Reading side-chain swaps in a minibinder

The target is an immunoglobulin V-set domain-containing protein from Carangaria.

Target sequence: MSPWFSFVALTLVEMQTLNIIGHVGKRVSFVCSDWNAWTNVKSNVKYLCISPCKADKHIIIKAESGRTKRKDRIELINRGQDLFVSITHLQMSDSKKYFCGVERTGPDLLREVNLKVTDGKFEFSILISTKYHPFVKK

Starting binder sequence: QQQQQERQFSFDEFKEFAKIFFKDLSDEVMELFQKIVKEKKMSSNEAFQLLNYAEDEDDEEEIIKFLREIEKALNQ

Predicted complex (target, then binder):
Amino acid sequence: MSPWFSFVALTLVEMQTLNIIGHVGKRVSFVCSDWNAWTNVKSNVKYLCISPCKADKHIIIKAESGRTKRKDRIELINRGQDLFVSITHLQMSDSKKYFCGVERTGPDLLREVNLKVTDGKFEFSILISTKYHPFVKK
Amino acid sequence: QQQQQERQFSFDEFKEFAKIFFKDLSDEVMELFQKIVKEKKMSSNEAFQLLNYAEDEDDEEEIIKFLREIEKALNQ
């Protein structure tokens, strides 16, 4: 499977899910935000969780609002409205489904994140051109 | 209909995050990045993906070259 093809296909298919691509040995950063159109979660604890995110043991790392936490190769920054995640020294085994979560009085809010780690080179310019409607060749 | 709407960050917010997560990038790189993000109204995660890819280059000259290729592709 070509890294180009996988990258383009992931972007086109997963519209509500964050699809993040990284390269082995490098870093990726992403943001989880816009949790709920009518709920203010600025003061809430937020976390990164591995799938299926059904128990506390699935929580990798969590941070109180305004705080930064590090664990292993993961840095989590809770900026109130936004949760920033950085993973360094990526390994192929980091390719999995994660959730960004928000603790609250009711059920937690979850945002699905698919991370794909590849050892191939990507042509990011092709993906961007396709999305913004230059008529690029296949 | 595509409805992947994410919060737009100010450029000052992105500069803060770049300092936290990425190596120090020169003012020239950050200005070019800002131009692309603002002109194309990139979502927050699109902008982060651009930074992720730019950081894969260790040489600032290559980072600038990559960003100019992106700008050109977006302006076709």
């Amino acid at each position: 499977m070509s890294p180009w093809f996988s990258f383009v296909a992931l972007t086109l298919v997963e519209m509500q899910t964050l699809n993040i691509i990284g390269h082995v040995g490098k870093r990726v950063s992403f943001v989880c935000s816009d949790w709920n159109a009518w709920t203010n979660v600025k003061s809430n604890v937020k976390y990164l969780c591995i799938s299926p995110c059904k128990a506390d043991k699935h929580i990798i790392i969590k941070a109180e609002s305004g705080r930064t936490k590090r664990k292993d190769r993961i840095e989590l920054i809770n900026r109130g409205q936004d949760l920033f995640v950085s993973i360094t020294h990526l390994q192929m085994s980091d390719s999995k489904k994660y959730f960004c979560g928000v603790e609250r009085t009711g059920p937690d809010l979850l945002r699905e994140v698919n991370l794909k780690v590849t050892d191939g080179k990507f042509e990011f310019s092709i993906l961007i051109s396709t999305k913004y409607h230059p008529f690029v060749k296949k | 209909q595509q409805q992947q709407q994410e919060r737009q960050f100010s450029f000052d917010e992105f500069k803060e995050f770049a300092k936290i997560f990425f190596k120090d990038l020169s003012d020239e790189v950050m200005e070019l990045f800002q131009k692309i993000v603002k002109e194309k109204k990139m979502s927050s995660n699109e902008a982060f993906q651009l930074l992720n890819y730019a950081e894969d280059e260790d040489d600032e000259e290559e980072i600038i070259k990559f960003l100019r290729e992106i700008e050109k592709a977006l302006n076709q």

Every structure and every gain, loss or tie here is computed, not measured.

Problem: Does Phe48Leu/Tyr53Glu leave the binder better or worse at binding than the baseline, the best design so far?

Solution: Better, by prediction, so both swaps stay. The starting binder has no reliable placement on the target. Now Leu48, in binder helix 3, rests on the target's hydrophobic Phe30, Val31 and Phe84, while Glu53 hydrogen-bonds to target His23. Either swap could be responsible.

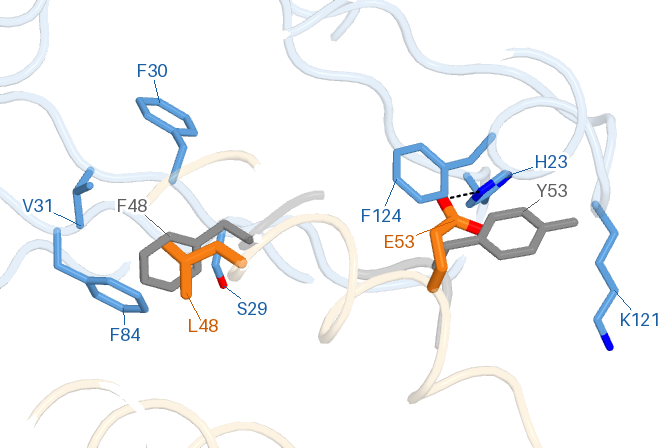
Phe48Leu/Tyr53Glu near target His23, Phe30, Val31 and Phe84, with old side chains gray, new ones orange and target residues blue. The close-ups each come from a single predicted structure, whose polar contacts are dashed; the text follows the consensus of the predictions, so the two can differ.

Problem: I need a binder at least as good as the baseline. Does Glu6Tyr/Ile20Asp/Asn45Val/Asp56Gln clear that bar?

Solution: No, it is predicted to fall short. In the baseline, Ile20 touches target Phe84 and Asn45 hydrogen-bonds to the backbone of target Val31. The variant has no dependable pose, perhaps because aspartate suits an aromatic surface poorly and valine's side chain cannot hydrogen-bond.

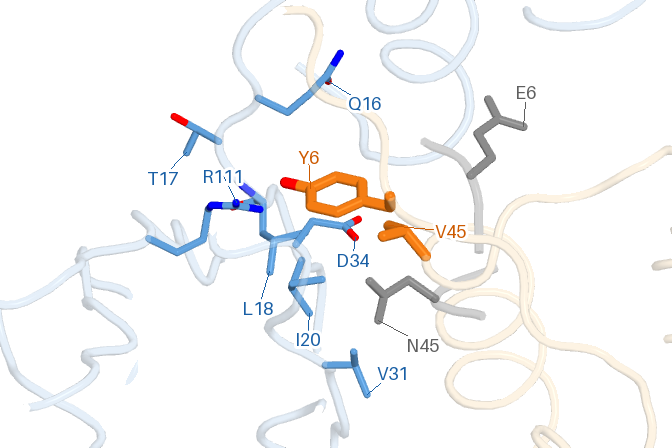
Glu6Tyr/Asn45Val with target Leu18, Val31 and Asp34.

Problem: Can you tell whether Glu6Arg damages the interface?

Solution: Yes, predicted binding suffers. The binder's loop residue Glu6 only grazes target Asp34, yet with arginine the pose becomes uncertain. So faint a contact does not explain this.

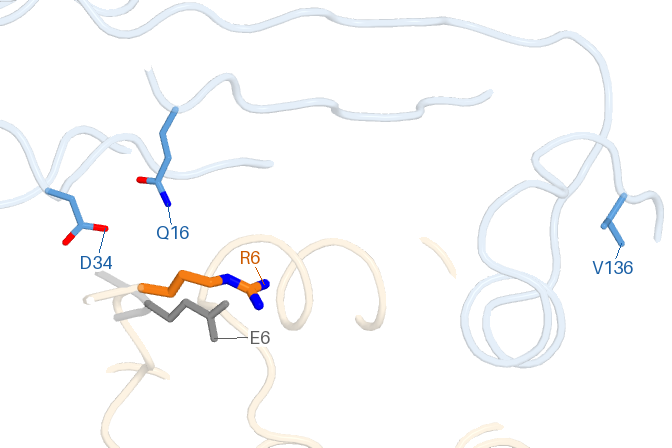
Glu6Arg with target Gln16, Asp34 and Val136.

Problem: If adopted, would Gln4Leu/Phe21Leu/Ala73Pro be worth keeping?

Solution: No, modelled binding declines, and no clear pose remains. In the baseline, Gln4 hydrogen-bonds to the backbone of target Glu14, and Phe21 lies against target Arg27 and Ser29. Losing either contact might matter, as might a proline disrupting binder helix 4.

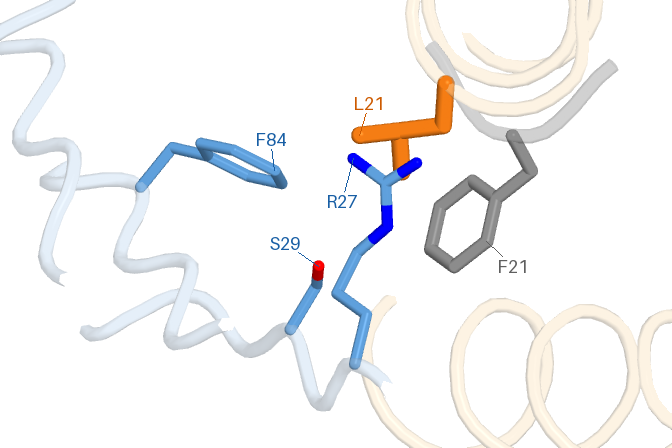
Phe21Leu laid onto the earlier pose, beside target Arg27, Ser29 and Phe84.

Problem: How does Phe22His/Glu31Asp/Phe33Ala affect the favourability of binding?

Solution: It goes up in the prediction, making this the baseline. Binder loop residue Phe22 has no lasting contact, whereas histidine hydrogen-bonds to target Ser29. Positions 31 and 33, in helix 2, stay off the interface. The pose also shifts, bringing Phe21 onto target Ile77 and Phe84, so the new bond may be only part of the reason.

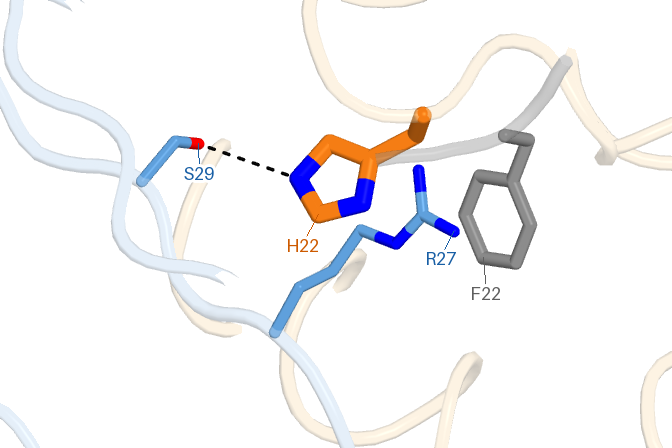
Phe22His near target Arg27 and Ser29, with the old binder laid onto the new pose.

Problem: Does Gln3Lys/Gln5Asn/Arg7Tyr/Leu48Val make a weaker binder?

Solution: Yes, much weaker by prediction. Leu48 covers target Ser29, Phe30 and Val31, but the shorter valine reaches only Ser29. Lost hydrophobic packing is a plausible cause, though three loop swaps accompany it and the shifted binder loses its Asp24 salt bridge to target Arg27.

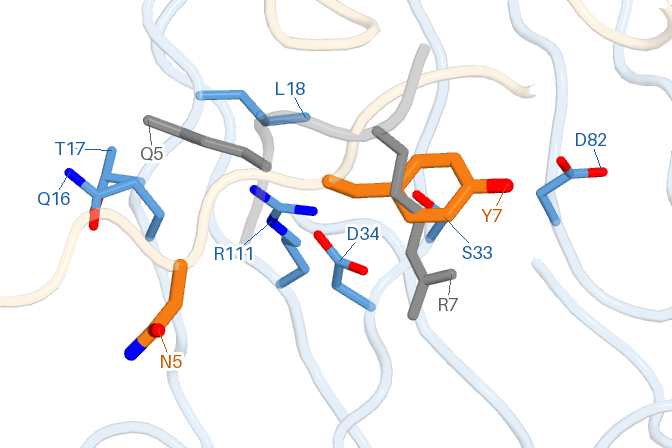
Gln5Asn/Arg7Tyr with target Gln16, Ser33 and Asp34.

Problem: Is binding better or worse with Phe17Ile?

Solution: Better in the model, and the swap is kept. In binder helix 1, Phe17 touches target Arg79 and Phe84; isoleucine retains only Phe84. Meanwhile binder Phe21 gains target Glu75 and Val85, suggesting that a smaller neighbour lets its ring settle more fully.

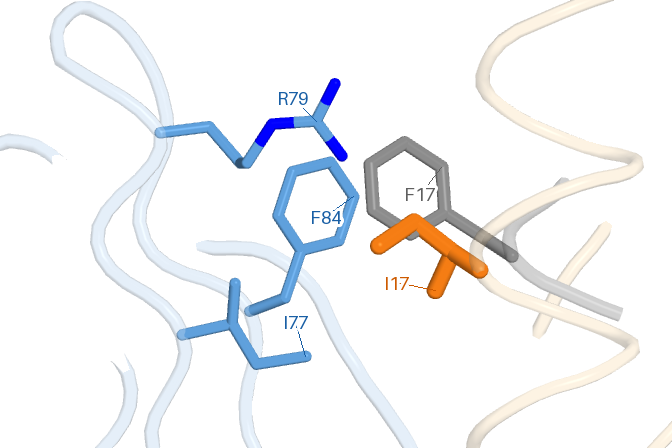
Phe17Ile with target Ile77, Arg79 and Phe84.

Problem: Is Arg7Lys at least as good as the baseline?

Solution: Yes, predicted binding about matches it, though the baseline keeps arginine. Lysine gives up the salt bridge to target Asp82 and touches target Asp34 instead, so that bridge seems dispensable.

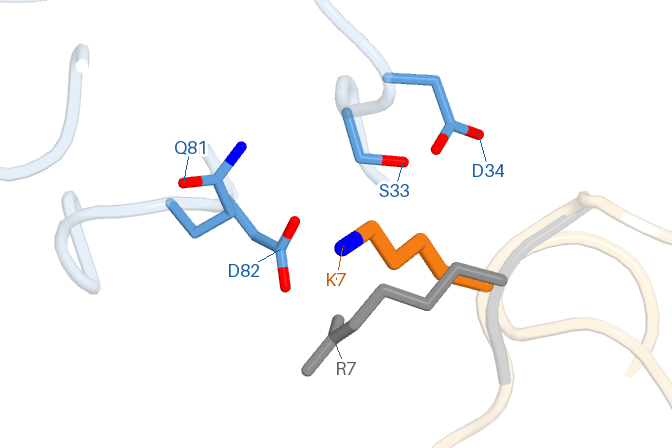
Arg7Lys with target Asp34 and Asp82.

Problem: Would His22Asn/Phe66Trp harm the interface?

Solution: Yes, computed binding suffers badly. Asparagine loses His22's hydrogen bond and packing with target Ser29, perhaps for lack of reach. Trp66, in binder helix 4, leans on target Phe124, which phenylalanine only brushes, but the pose shifts and binder Ile20 and Phe21 lose packing.

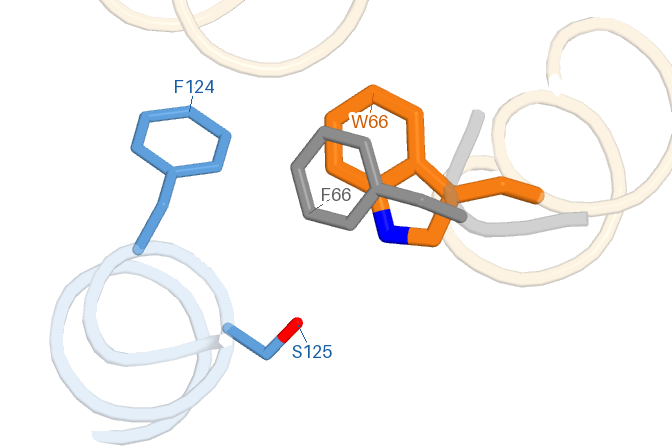
Phe66Trp with target Phe124 and Ser125.

Problem: Would Glu13Arg/Leu50Phe be worth adopting?

Solution: No, predicted binding declines sharply. Glu13, in binder helix 1, pairs with target Arg79 and touches target Phe84; arginine trades both for a bridge to target Asp82. Binder position 50 moves from target Leu127 to Tyr132 as the pose shifts. The new contacts apparently fail to compensate.

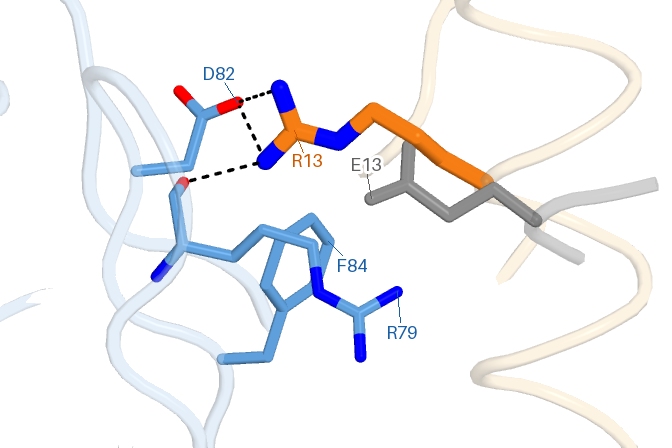
Glu13Arg with target Arg79, Asp82 and Phe84.

Problem: What does Glu13Tyr do to the favourability of binding?

Solution: It goes down in the model. Tyrosine still touches target Phe84 and hydrogen-bonds to target Asp82, but forfeits the salt bridge to target Arg79. A negative charge seems useful here despite the nearby Asp82.

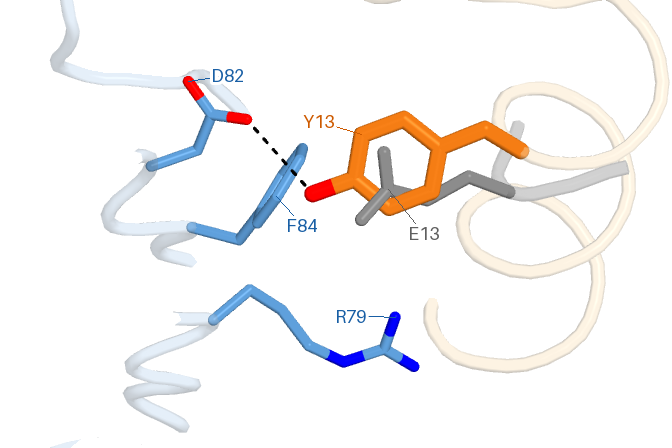
Glu13Tyr with target Arg79, Asp82 and Phe84.

Problem: Does Arg7Tyr/Phe21Trp weaken binding?

Solution: Yes, the predicted loss is large. Tryptophan keeps Phe21's packing partners and hydrogen-bonds to target Glu75, but loses a backbone bond to target Arg27. Tyr7 replaces the salt bridge to target Asp82 with a hydrogen bond. The bulkier ring may drive the accompanying shift, which breaks binder Asp24's bridge to Arg27.

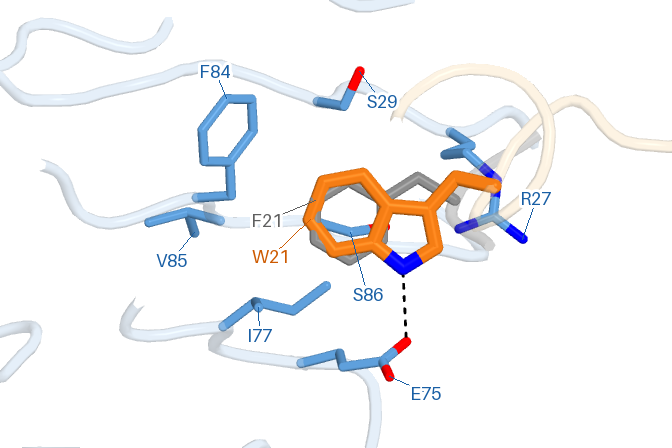
Phe21Trp with target Arg27, Glu75, Ile77 and Phe84.

Problem: Tell me whether Arg7Gly/Glu13Asp/Phe21His/Glu46Tyr leaves binding better or worse.

Solution: Far worse, by prediction. The more polar His21 gains hydrogen bonds but loses packing on target Ser29, Ile77 and Val85. Asp13 retains the bridge to target Arg79, while Gly7 and Tyr46 drop those to target Asp82 and Lys131. Reduced hydrophobic contact is one suspect among several.

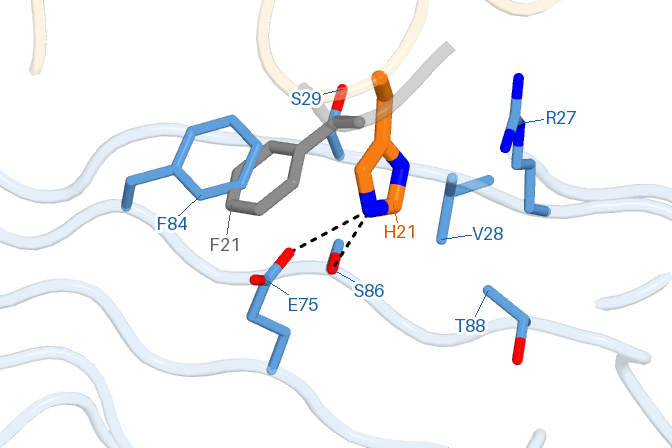
Phe21His with target Arg27, Glu75, Phe84 and Ser86.

Problem: Does Gln3Trp/Phe21Thr/Phe66Trp clear the bar set by the baseline?

Solution: No, modelled binding falls short. Of Phe21's packing partners, the small threonine keeps only target Ser29, probably leaving the hydrophobic patch underfilled. Trp3 makes no lasting contact, and Trp66 again meets target Phe124.

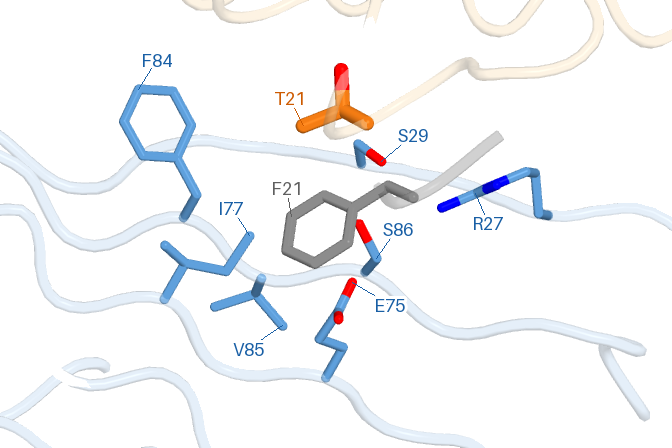
Phe21Thr with target Ser29, Ile77, Phe84 and Val85.

Problem: Does Glu46Gln/Glu55Asp/Asp56Ala/Ile70Ala damage the interface?

Solution: No, binding is expected to benefit, and all four swaps join the baseline. In binder helix 3, Asp55 forms a salt bridge with target Arg27, which glutamate merely touches, and Ala56 keeps the contact with target His23. The new bridge may help offset position 46's lost bridge to target Lys131 and position 70's lost packing on target Ile128.

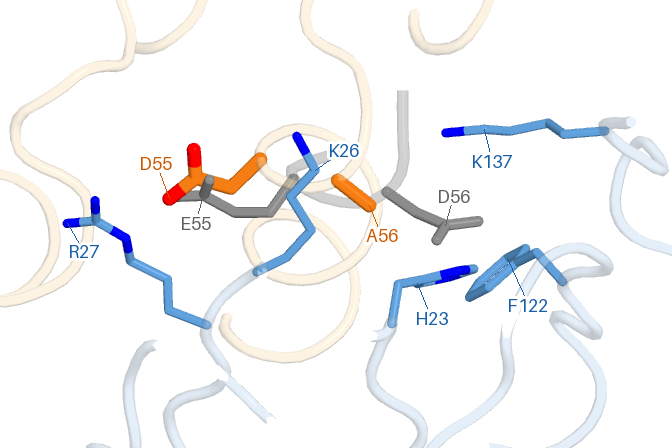
Glu55Asp/Asp56Ala with target His23, Lys26 and Arg27.

Problem: Is Ser44Phe/Ala56Asp/Ala73Trp worth keeping?

Solution: No, computed binding declines. Where Ser44 skims target Val31, phenylalanine covers it and target Phe84. Asp56 adds a hydrogen bond to target His23, and Trp73 reaches target Pro134 and Phe135. The pose shifts, but the contacts offer no clear explanation.

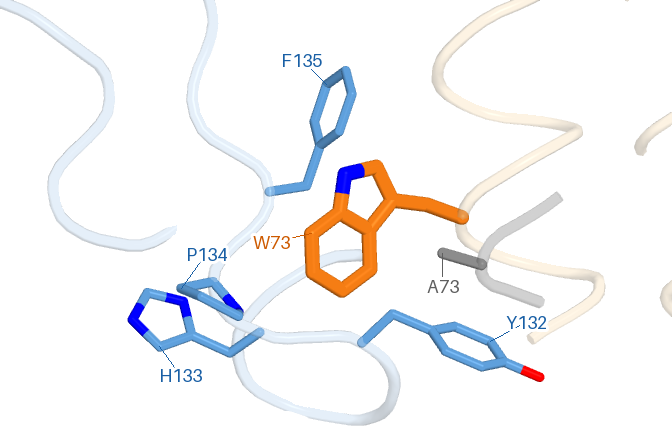
Ala73Trp with target Pro134 and Phe135.

Problem: How does the favourability of binding respond to Met42Trp/Asn45Tyr/Ala56His?

Solution: It drops steeply in the prediction. Tyr45 exchanges asparagine's bond to the target backbone at Val31 for one at Asn19, and binder Gln49 loses its bond to the backbone of target Ile21. This suggests that helix 3 is displaced, although His56 gains a hydrogen bond to target His23. Binder position 42 stays off the interface.

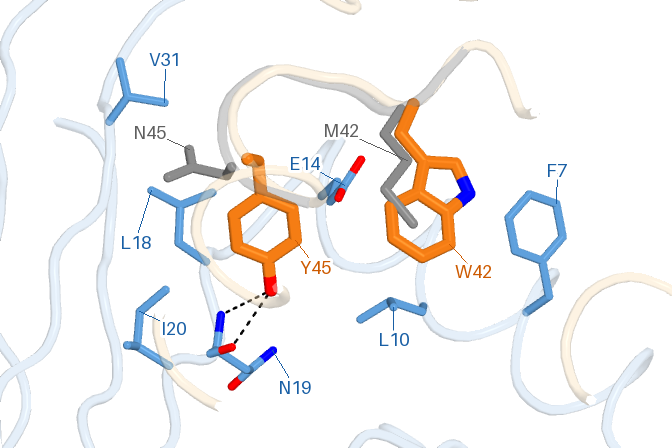
Met42Trp/Asn45Tyr near target Leu18, Asn19 and Val31, with the old binder laid onto the new pose.

Problem: Does Arg7Lys/Ser10Asp/Ser44Met make the binder weaker?

Solution: No, it is predicted to be stronger, and the swaps are kept. Met44, in binder helix 3, turns serine's glancing contact into packing on target Val31 and Phe84, while Lys7 and Asp10 make no stable contacts. Phenylalanine reaches the same patch in a losing variant, so methionine's flexibility may matter, as may the shifted pose, which restores binder Glu13's bridge to target Arg79.

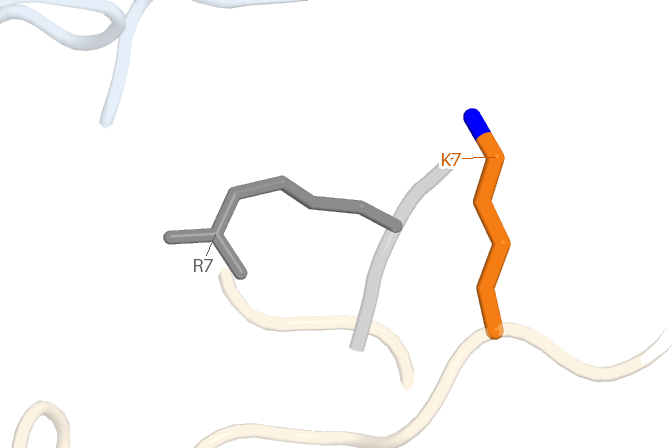
Arg7Lys, with the old binder laid onto the new pose and no target residue close enough to draw.

This variant is the best overall, with far better predicted binding than the start: QQQQQEKQFDFDEFKEIAKIFHKDLSDEVMDLAQKIVKEKKMSMNQALQLLNEADAEDDEEEIIKFLREAEKALNQ

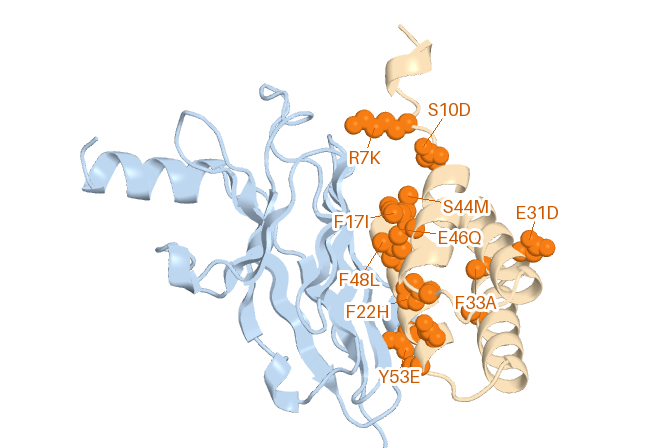
The final complex, with the target pale blue, the binder pale orange and changed side chains as orange spheres.

The predictions favour a binder that covers the target's exposed hydrophobic strands. Binder Phe21 spreads over target Ile77, Phe84 and Val85, flanked by aliphatic Ile17 and Ile20, while binder Met44 and Leu48 cover target Val31 and Phe84.

Around that patch they favour polar side chains: His22 for target Ser29, Glu53 for target His23, and the amides Asn45, Gln49 and Asn52 for the target backbone. Binder acids meet the target's basic residues, with Glu13 and Glu16 at Arg79, Asp24 and Asp55 at Arg27, Glu57 at Lys121 and Asp58 at Lys26.

They disfavour arginine at binder position 6 and removing the acid at 13. On the weaker evidence of combined swaps, they also disfavour replacing Phe21, His22 or Asn45, or shortening Leu48.